A leucine near the end of the co-chaperonin GroES from Nitratidesulfovibrio vulgaris offers a binder two holds: a backbone to hydrogen-bond with and a greasy side chain to lean on. The 65-residue minibinder followed here began with both. All structures and rankings came from computation, and no affinity was measured.

The target: MNLKPLNDRVLVKRLESEEKTAGGLFIPDTAKEKPSRGEVVAAGPGKVAEDGKLIAMTVKKGDTVLFSKYAGTEIKLDGVEHLVMREDDILAIIE

The starting binder: MEFLSKEELYKLLKEYLGPENEEIIRRMLDFFERNGIRPLAKNEKGRESIKELFEYFDEEMKKAS

A model of the two together, with the target as the first chain:
Amino acid sequence: MNLKPLNDRVLVKRLESEEKTAGGLFIPDTAKEKPSRGEVVAAGPGKVAEDGKLIAMTVKKGDTVLFSKYAGTEIKLDGVEHLVMREDDILAIIE
Amino acid sequence: MEFLSKEELYKLLKEYLGPENEEIIRRMLDFFERNGIRPLAKNEKGRESIKELFEYFDEEMKKAS
């Protein structure tokens, strides 16, 4: 299934709350309350302004991103949970 | 300009946190640089994005002690 986001929309796959600590396991309840990281699976072409100018996307497929904790609409693609959000909901790219 | 430069991020953080919080601003900038976090440039949410970036930093600092 190939979803093609429109405009400035981004398809994000939530990264599991994987915490790597020196001591081993991290307490999961804390990680669940900060759903902030994901991988961009697809990105739209950008926002077309009223004058027809394309405002290009900054994020691209493969980026790891930090996004607003309540951002996005959940959708399932081939049984895998994804989020659809606007680029404005993305706070940063994590390299 | 697609990403906030260090100077732009500093300016926004200073505006959000106030000039008296220079140490916290500096620590946040260092944290983002060390962890490869590159905030996106201007978006429609503006100041809300800076607030959420700070909240993320604050939570991560609590975990790191």

That leucine was target L91. Binder G36, R38 and L40 paired backbones with target E95, I93 and L91, while the binder's third helix lay against target K34, L66, S68 and L91.

Trial 1 changed L to M at position 40, D to L at 58 and E to D at 59, and predicted affinity fell. The loop methionine reached target V59 and E87 but left I90, and the shorter aspartate in the third helix lost target K34. Position 58 had no steady contact either way, so the cause remained unclear.

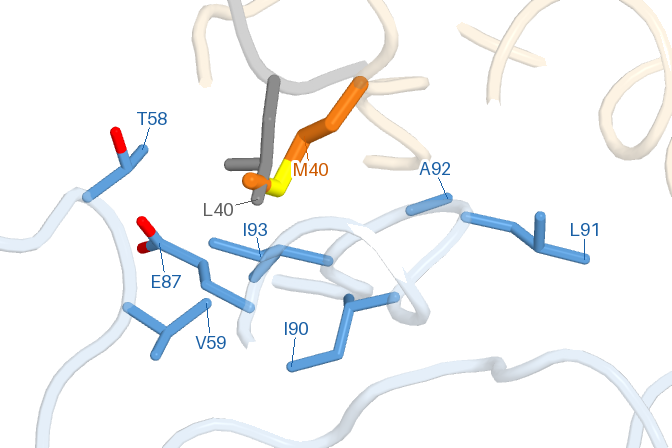
L to M at 40 near target V59, E87 and L91, with the old side chain gray, the new orange and target residues blue. In every panel, a dashed line is a polar contact in that particular model; only those that persist from model to model count as bonds in the text.

Trial 2 combined L to M at position 40, K to N at 42 and E to D at 59, and ranked about level with the start. Binder N42 hydrogen-bonded to the backbone of target D88, and binder D59 formed a salt bridge with target K34. The new contacts brought no clear benefit, and the start remained the running best.

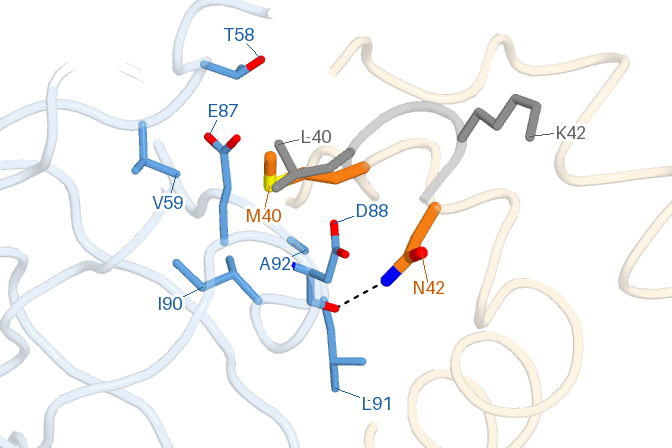
L to M at 40 and K to N at 42, near target E87 and D88.

With N to Y at position 21, E to L at 52 and E to I at 55, predicted affinity rose in trial 3. In the third helix, L52 gave up a hydrogen bond to target S68 but stayed against L91, while binder I55 settled against target T30, E33 and K34. Binder I24 and F54 also gained target F26, though binder Y21 made no steady contact. Nonpolar side chains may suit this helix face because they cost less to bury than glutamates. All three replacements were carried forward.

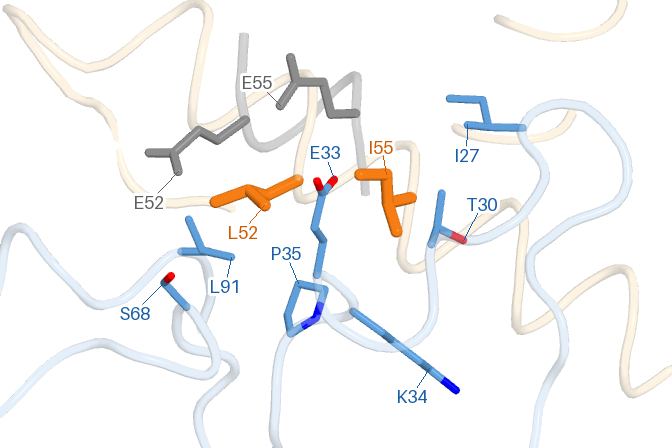
E to L at 52 and E to I at 55, with target T30, E33, K34 and L91.

Trial 4, L to M at position 40 and E to K at 44, left predicted affinity about unchanged. The methionine traded target I93 for V59, E87 and L91, while the loop lysine sat near target K47, a like charge. The effects may have cancelled or both been small, and neither replacement was kept.

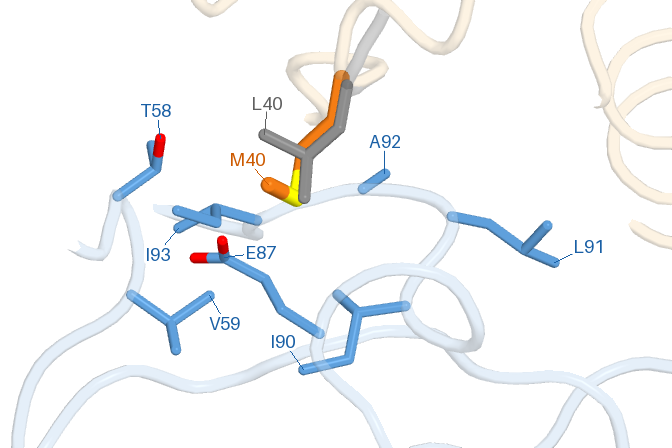
L to M at 40, among target V59, E87 and I93.

Trial 5 paired L to M at position 40 with E to D at 59 and roughly tied the running best, which stayed. Binder E59 had hydrogen-bonded to target T21, T30 and the A31 backbone. Aspartate kept only the T21 bond, but its new salt bridge to target K34 may have compensated.

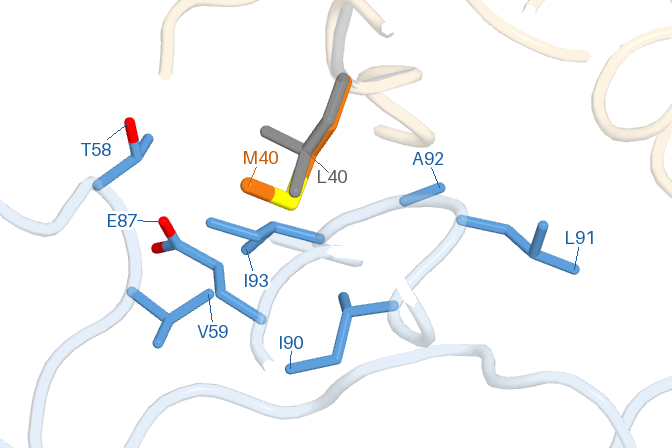
L to M at 40, beside target T58, I90 and L91.

Trial 6 made L to M at position 40, F to Y at 54 and E to D at 59, and ranked lower. Binder F54 had rested on target F26 and I27, whereas tyrosine held neither. Only this replacement distinguished the design from trial 5, suggesting that a hydroxyl fits poorly against that nonpolar pair.

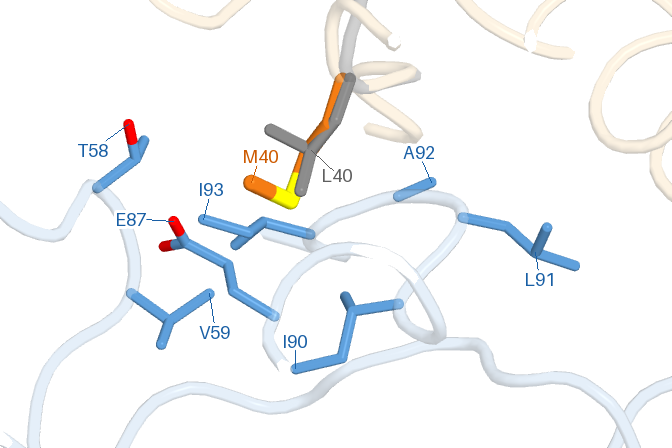
L to M at 40, with target T58, V59 and E87.

Predicted affinity fell in trial 7, which changed I to S at position 24 and R to A at 47. The small, polar serine in the second helix lost target F26, and binder F54 came away from target F26 and I27. Position 47 had no steady contact before or after, so a loosened hydrophobic cluster seems the likelier cause.

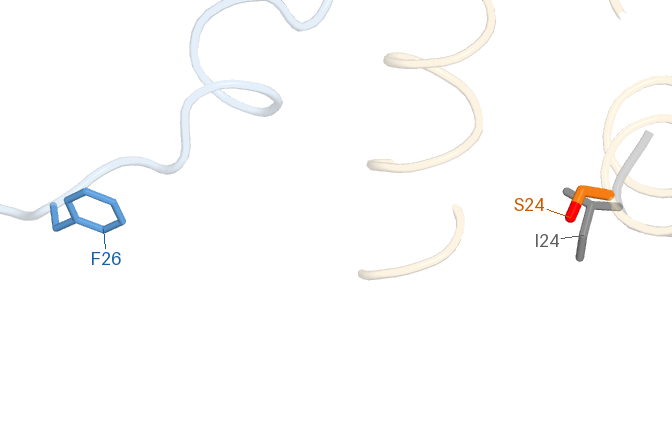
I to S at 24, next to target F26.

Trial 8 applied L to M at position 40, D to L at 58 and E to D at 59 to the running best, and predicted affinity was lower. Binder D58 had by now been hydrogen-bonding to the backbone of target L25, F26 and I27, which a leucine side chain cannot do. Comparison with trial 5 points to this replacement. The lost bonds are a plausible reason here, although they cannot explain trial 1, where D58 had none to lose.

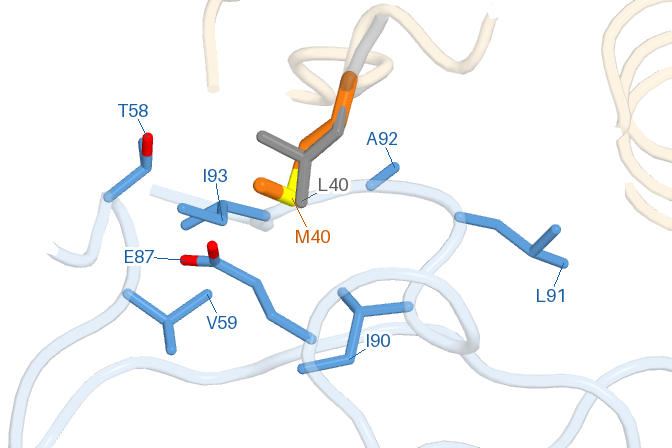
L to M at 40, near target I90, L91 and I93.

In trial 9, L to H at position 40, I to H at 55 and K to S at 63 ranked far lower. Binder H40 kept its backbone bond to target L91 but lost the packing on T58, I90 and I93. Binder H55 only grazed target E33, and the serine gave up a salt bridge to target E19. Polar histidine probably substitutes badly for aliphatic side chains here, though the three effects were not separated.

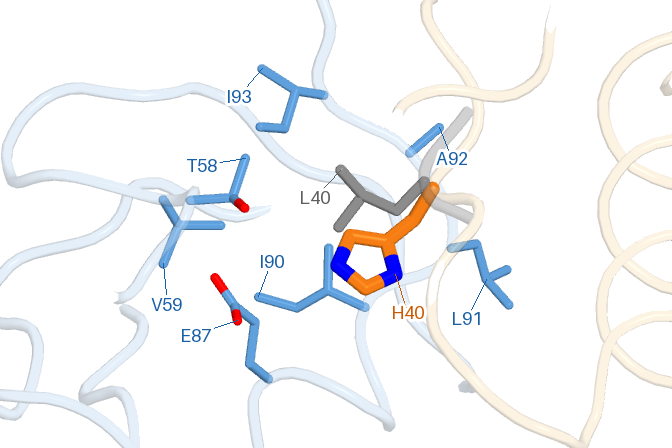
L to H at 40, among target T58, I90 and I93.

Trial 10 changed L to M at position 40 and F to Y at 57, and predicted affinity fell. Neither ring at 57 steadily touched the target, yet binder I24 and F54 lost target F26, and binder L53 lost target L91. The hydroxyl may have acted indirectly, by shifting the binder's helices.

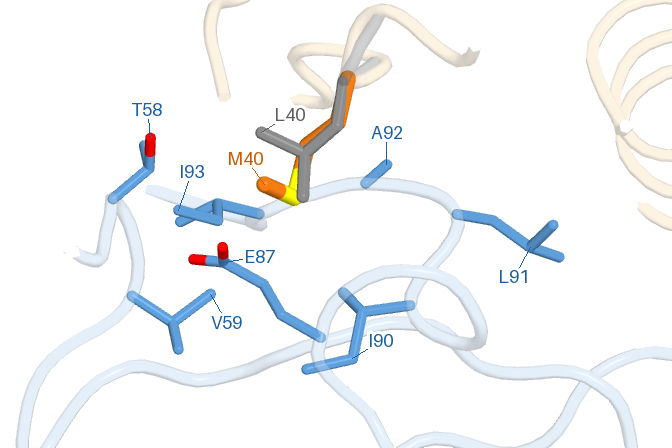
L to M at 40, alongside target V59, E87 and L91.

For trial 11, P to L at position 39 and S to Y at 49, predicted affinity was far lower. Both original residues had only brushed target L91, and the variant could not be placed reliably on the target. Larger side chains might crowd this spot, but the contacts do not settle it.

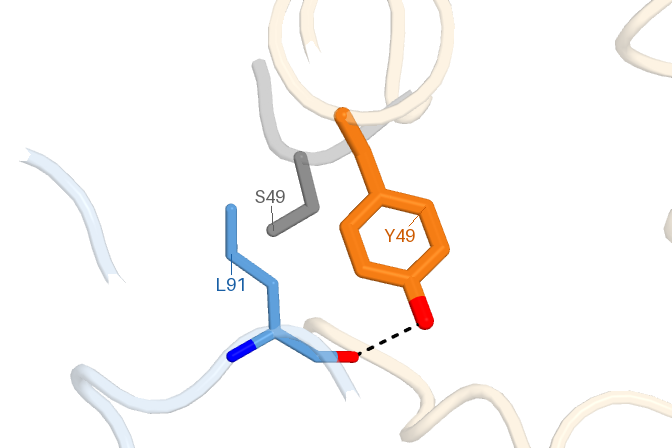
S to Y at 49, beside target L91.

Trial 12, L to G at position 52 and L to V at 53, ranked lower. Both leucines had pressed against target L91, and their smaller successors hardly reached the target. Binder I55 also lost target T30 and E33. Besides covering less surface, glycine and valine favor helices less than leucine does, which may have contributed.

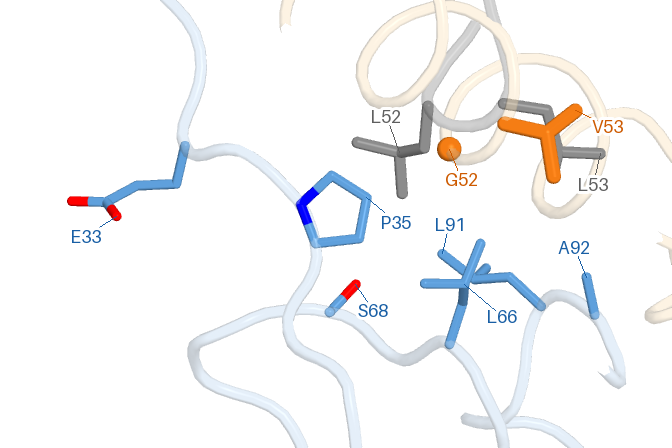
L to G at 52 and L to V at 53, near target P35, L66 and L91.

After M to R at position 1, F to Y at 54 and E to K at 60, predicted affinity fell in trial 13. The arginine lost methionine's contacts with target T58, E87 and D88 and sat near the positive target K60. Tyrosine again let go of target F26 and I27, and reversing the charge at binder position 60 removed a salt bridge to target K34. Any of these could have mattered.

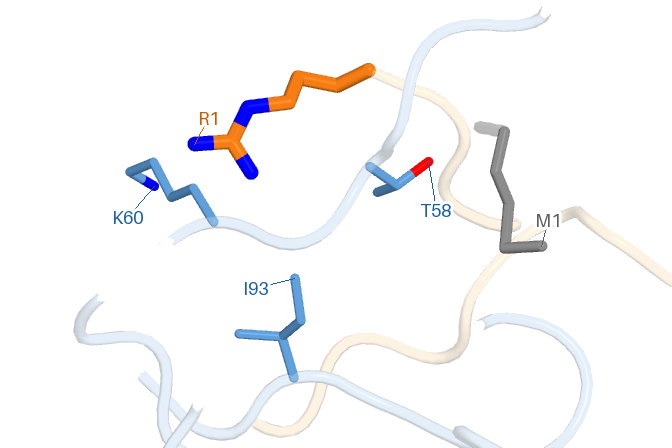
M to R at 1 near target T58 and K60, with the old binder laid onto the new pose.

Trial 14 changed Y to F at position 56 and M to A at 61, and ranked lower. Phenylalanine kept target K34, P35 and L66 and added R37, while alanine lost only a faint touch on target L25. Those changes explain little, but binder I24 and F54 also slipped off target F26, hinting at an indirect cost.

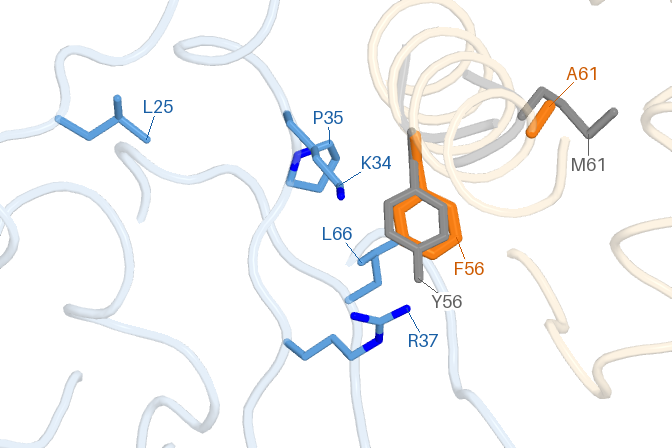
Y to F at 56 and M to A at 61, with target L25, P35 and L66.

Trial 15 changed M to S at position 1 and L to M at 40, and ranked higher. Serine made no steady contact, binder E2 moved against target T58, and binder M40 spread over target T58, V59, E87, I90 and L91. The old terminal methionine had also touched target E87, so removing it may have made room for the new one. Neither replacement was tested alone, and both entered the running best.

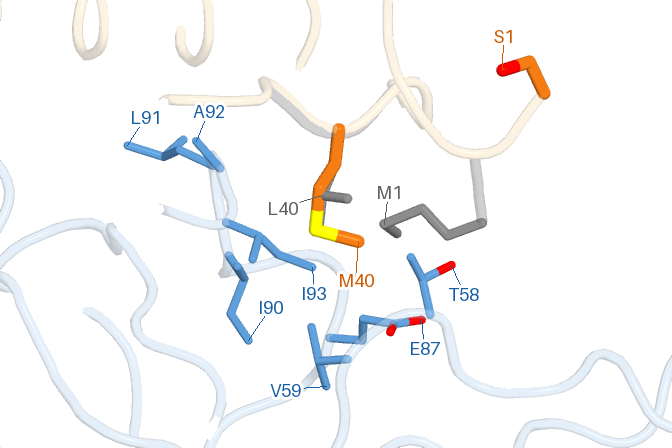
L to M at 40 and M to S at 1, near target T58, V59 and E87.

Predicted affinity fell sharply in trial 16, with R to L at position 38, E to K at 59 and M to V at 61. No dependable pose emerged. Previously, binder R38 had formed a salt bridge with target E95, binder E59 had bonded to target T21, T30 and A31, and binder M61 had touched target L25. Removing one charge and reversing another plausibly undid those polar pairings.

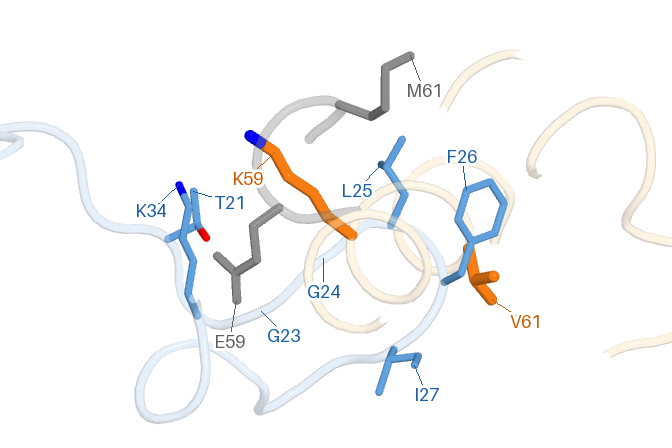
E to K at 59 and M to V at 61, laid onto the earlier pose near target T21, L25 and K34.

Trial 17 brought K to I at position 51, L to G at 53 and D to N at 58, and ranked far lower. Its placement was too uncertain to read new contacts. Binder K51 had merely skimmed target E33, but glycine cannot replace leucine's packing on target L91, and neutral asparagine may hold the backbone of target L25 to I27 less well than aspartate.

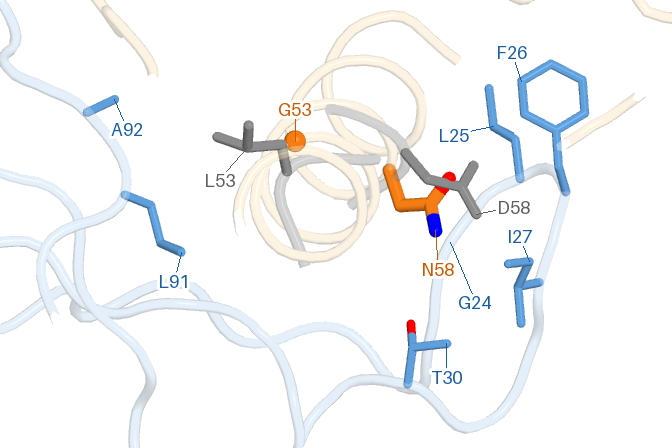
D to N at 58 and L to G at 53, laid onto the earlier pose near target L25, F26 and L91.

With F to K at position 3, F to I at 54 and Y to F at 56, trial 18 had lower predicted affinity. The lysine exchanged packing on target I93 for a salt bridge to E95. Binder I54 scarcely reached target F26, and binder F56 lost target K34. The added charge pair apparently did not repay the lost packing.

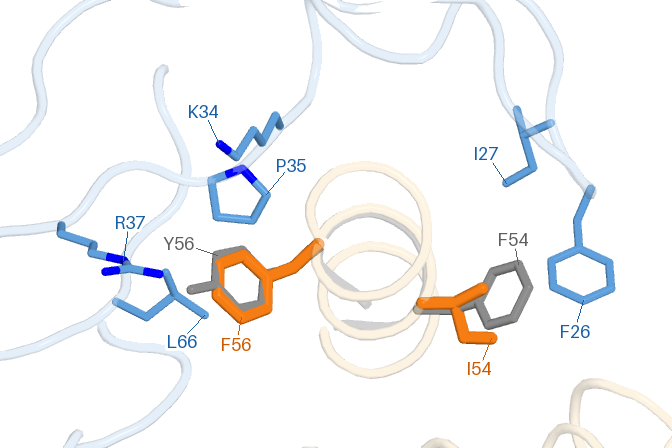
Y to F at 56 and F to I at 54, with target F26, I27, K34 and L66.

In trial 19, P to Y at position 39 and F to M at 57, predicted affinity fell steeply. The original residues had only light contacts, proline with target L91 and A92 and phenylalanine with target F26, and the variant had no trustworthy pose. Such contacts hardly explain the drop, so these residues may instead support the binder's own shape.

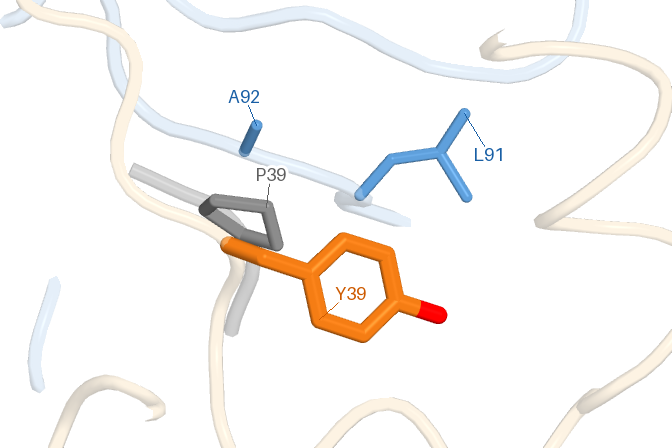
P to Y at 39, beside target L91 and A92.

The overall best was the design from trial 15, which ranked far higher than the start. It carried M to S at position 1, N to Y at 21, L to M at 40, E to L at 52 and E to I at 55.

Its sequence: SEFLSKEELYKLLKEYLGPEYEEIIRRMLDFFERNGIRPMAKNEKGRESIKLLFIYFDEEMKKAS

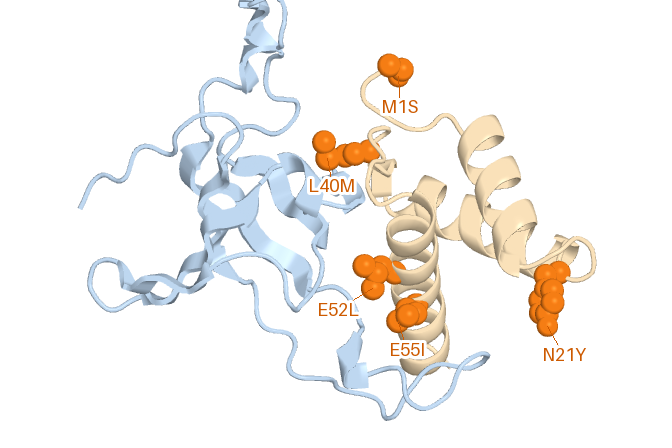
The final complex, with the target pale blue, the binder pale orange and side chains that differ from the start as orange spheres.

The predictions favor a binder that holds both the target's last strand and its loop around F26. Along the strand, that means backbone pairing from binder positions 36, 38 and 40, with arginine at 38 facing target E95 and phenylalanine at 3 on target I93. Position 40 suits a flexible nonpolar side chain, with methionine ranking best alongside serine at 1.

On the binder's third helix, they favor leucines at 52 and 53 against target L91, isoleucine at 55 and tyrosine at 56 around target K34, and phenylalanine at 54 joining binder I24 on target F26. Acidic residues complete the face, with aspartate at 58 for the target loop's backbone, glutamate or aspartate at 59, and glutamate at 60 for target K34.

The clearest things to avoid are tyrosine at 54 and leucine at 58. With less certainty, because the replacements came in groups, the predictions also disfavor shrinking the nonpolar contacts or making them polar, putting lysine at 59 or 60, and disturbing binder P39 or F57, however little those two touch the target.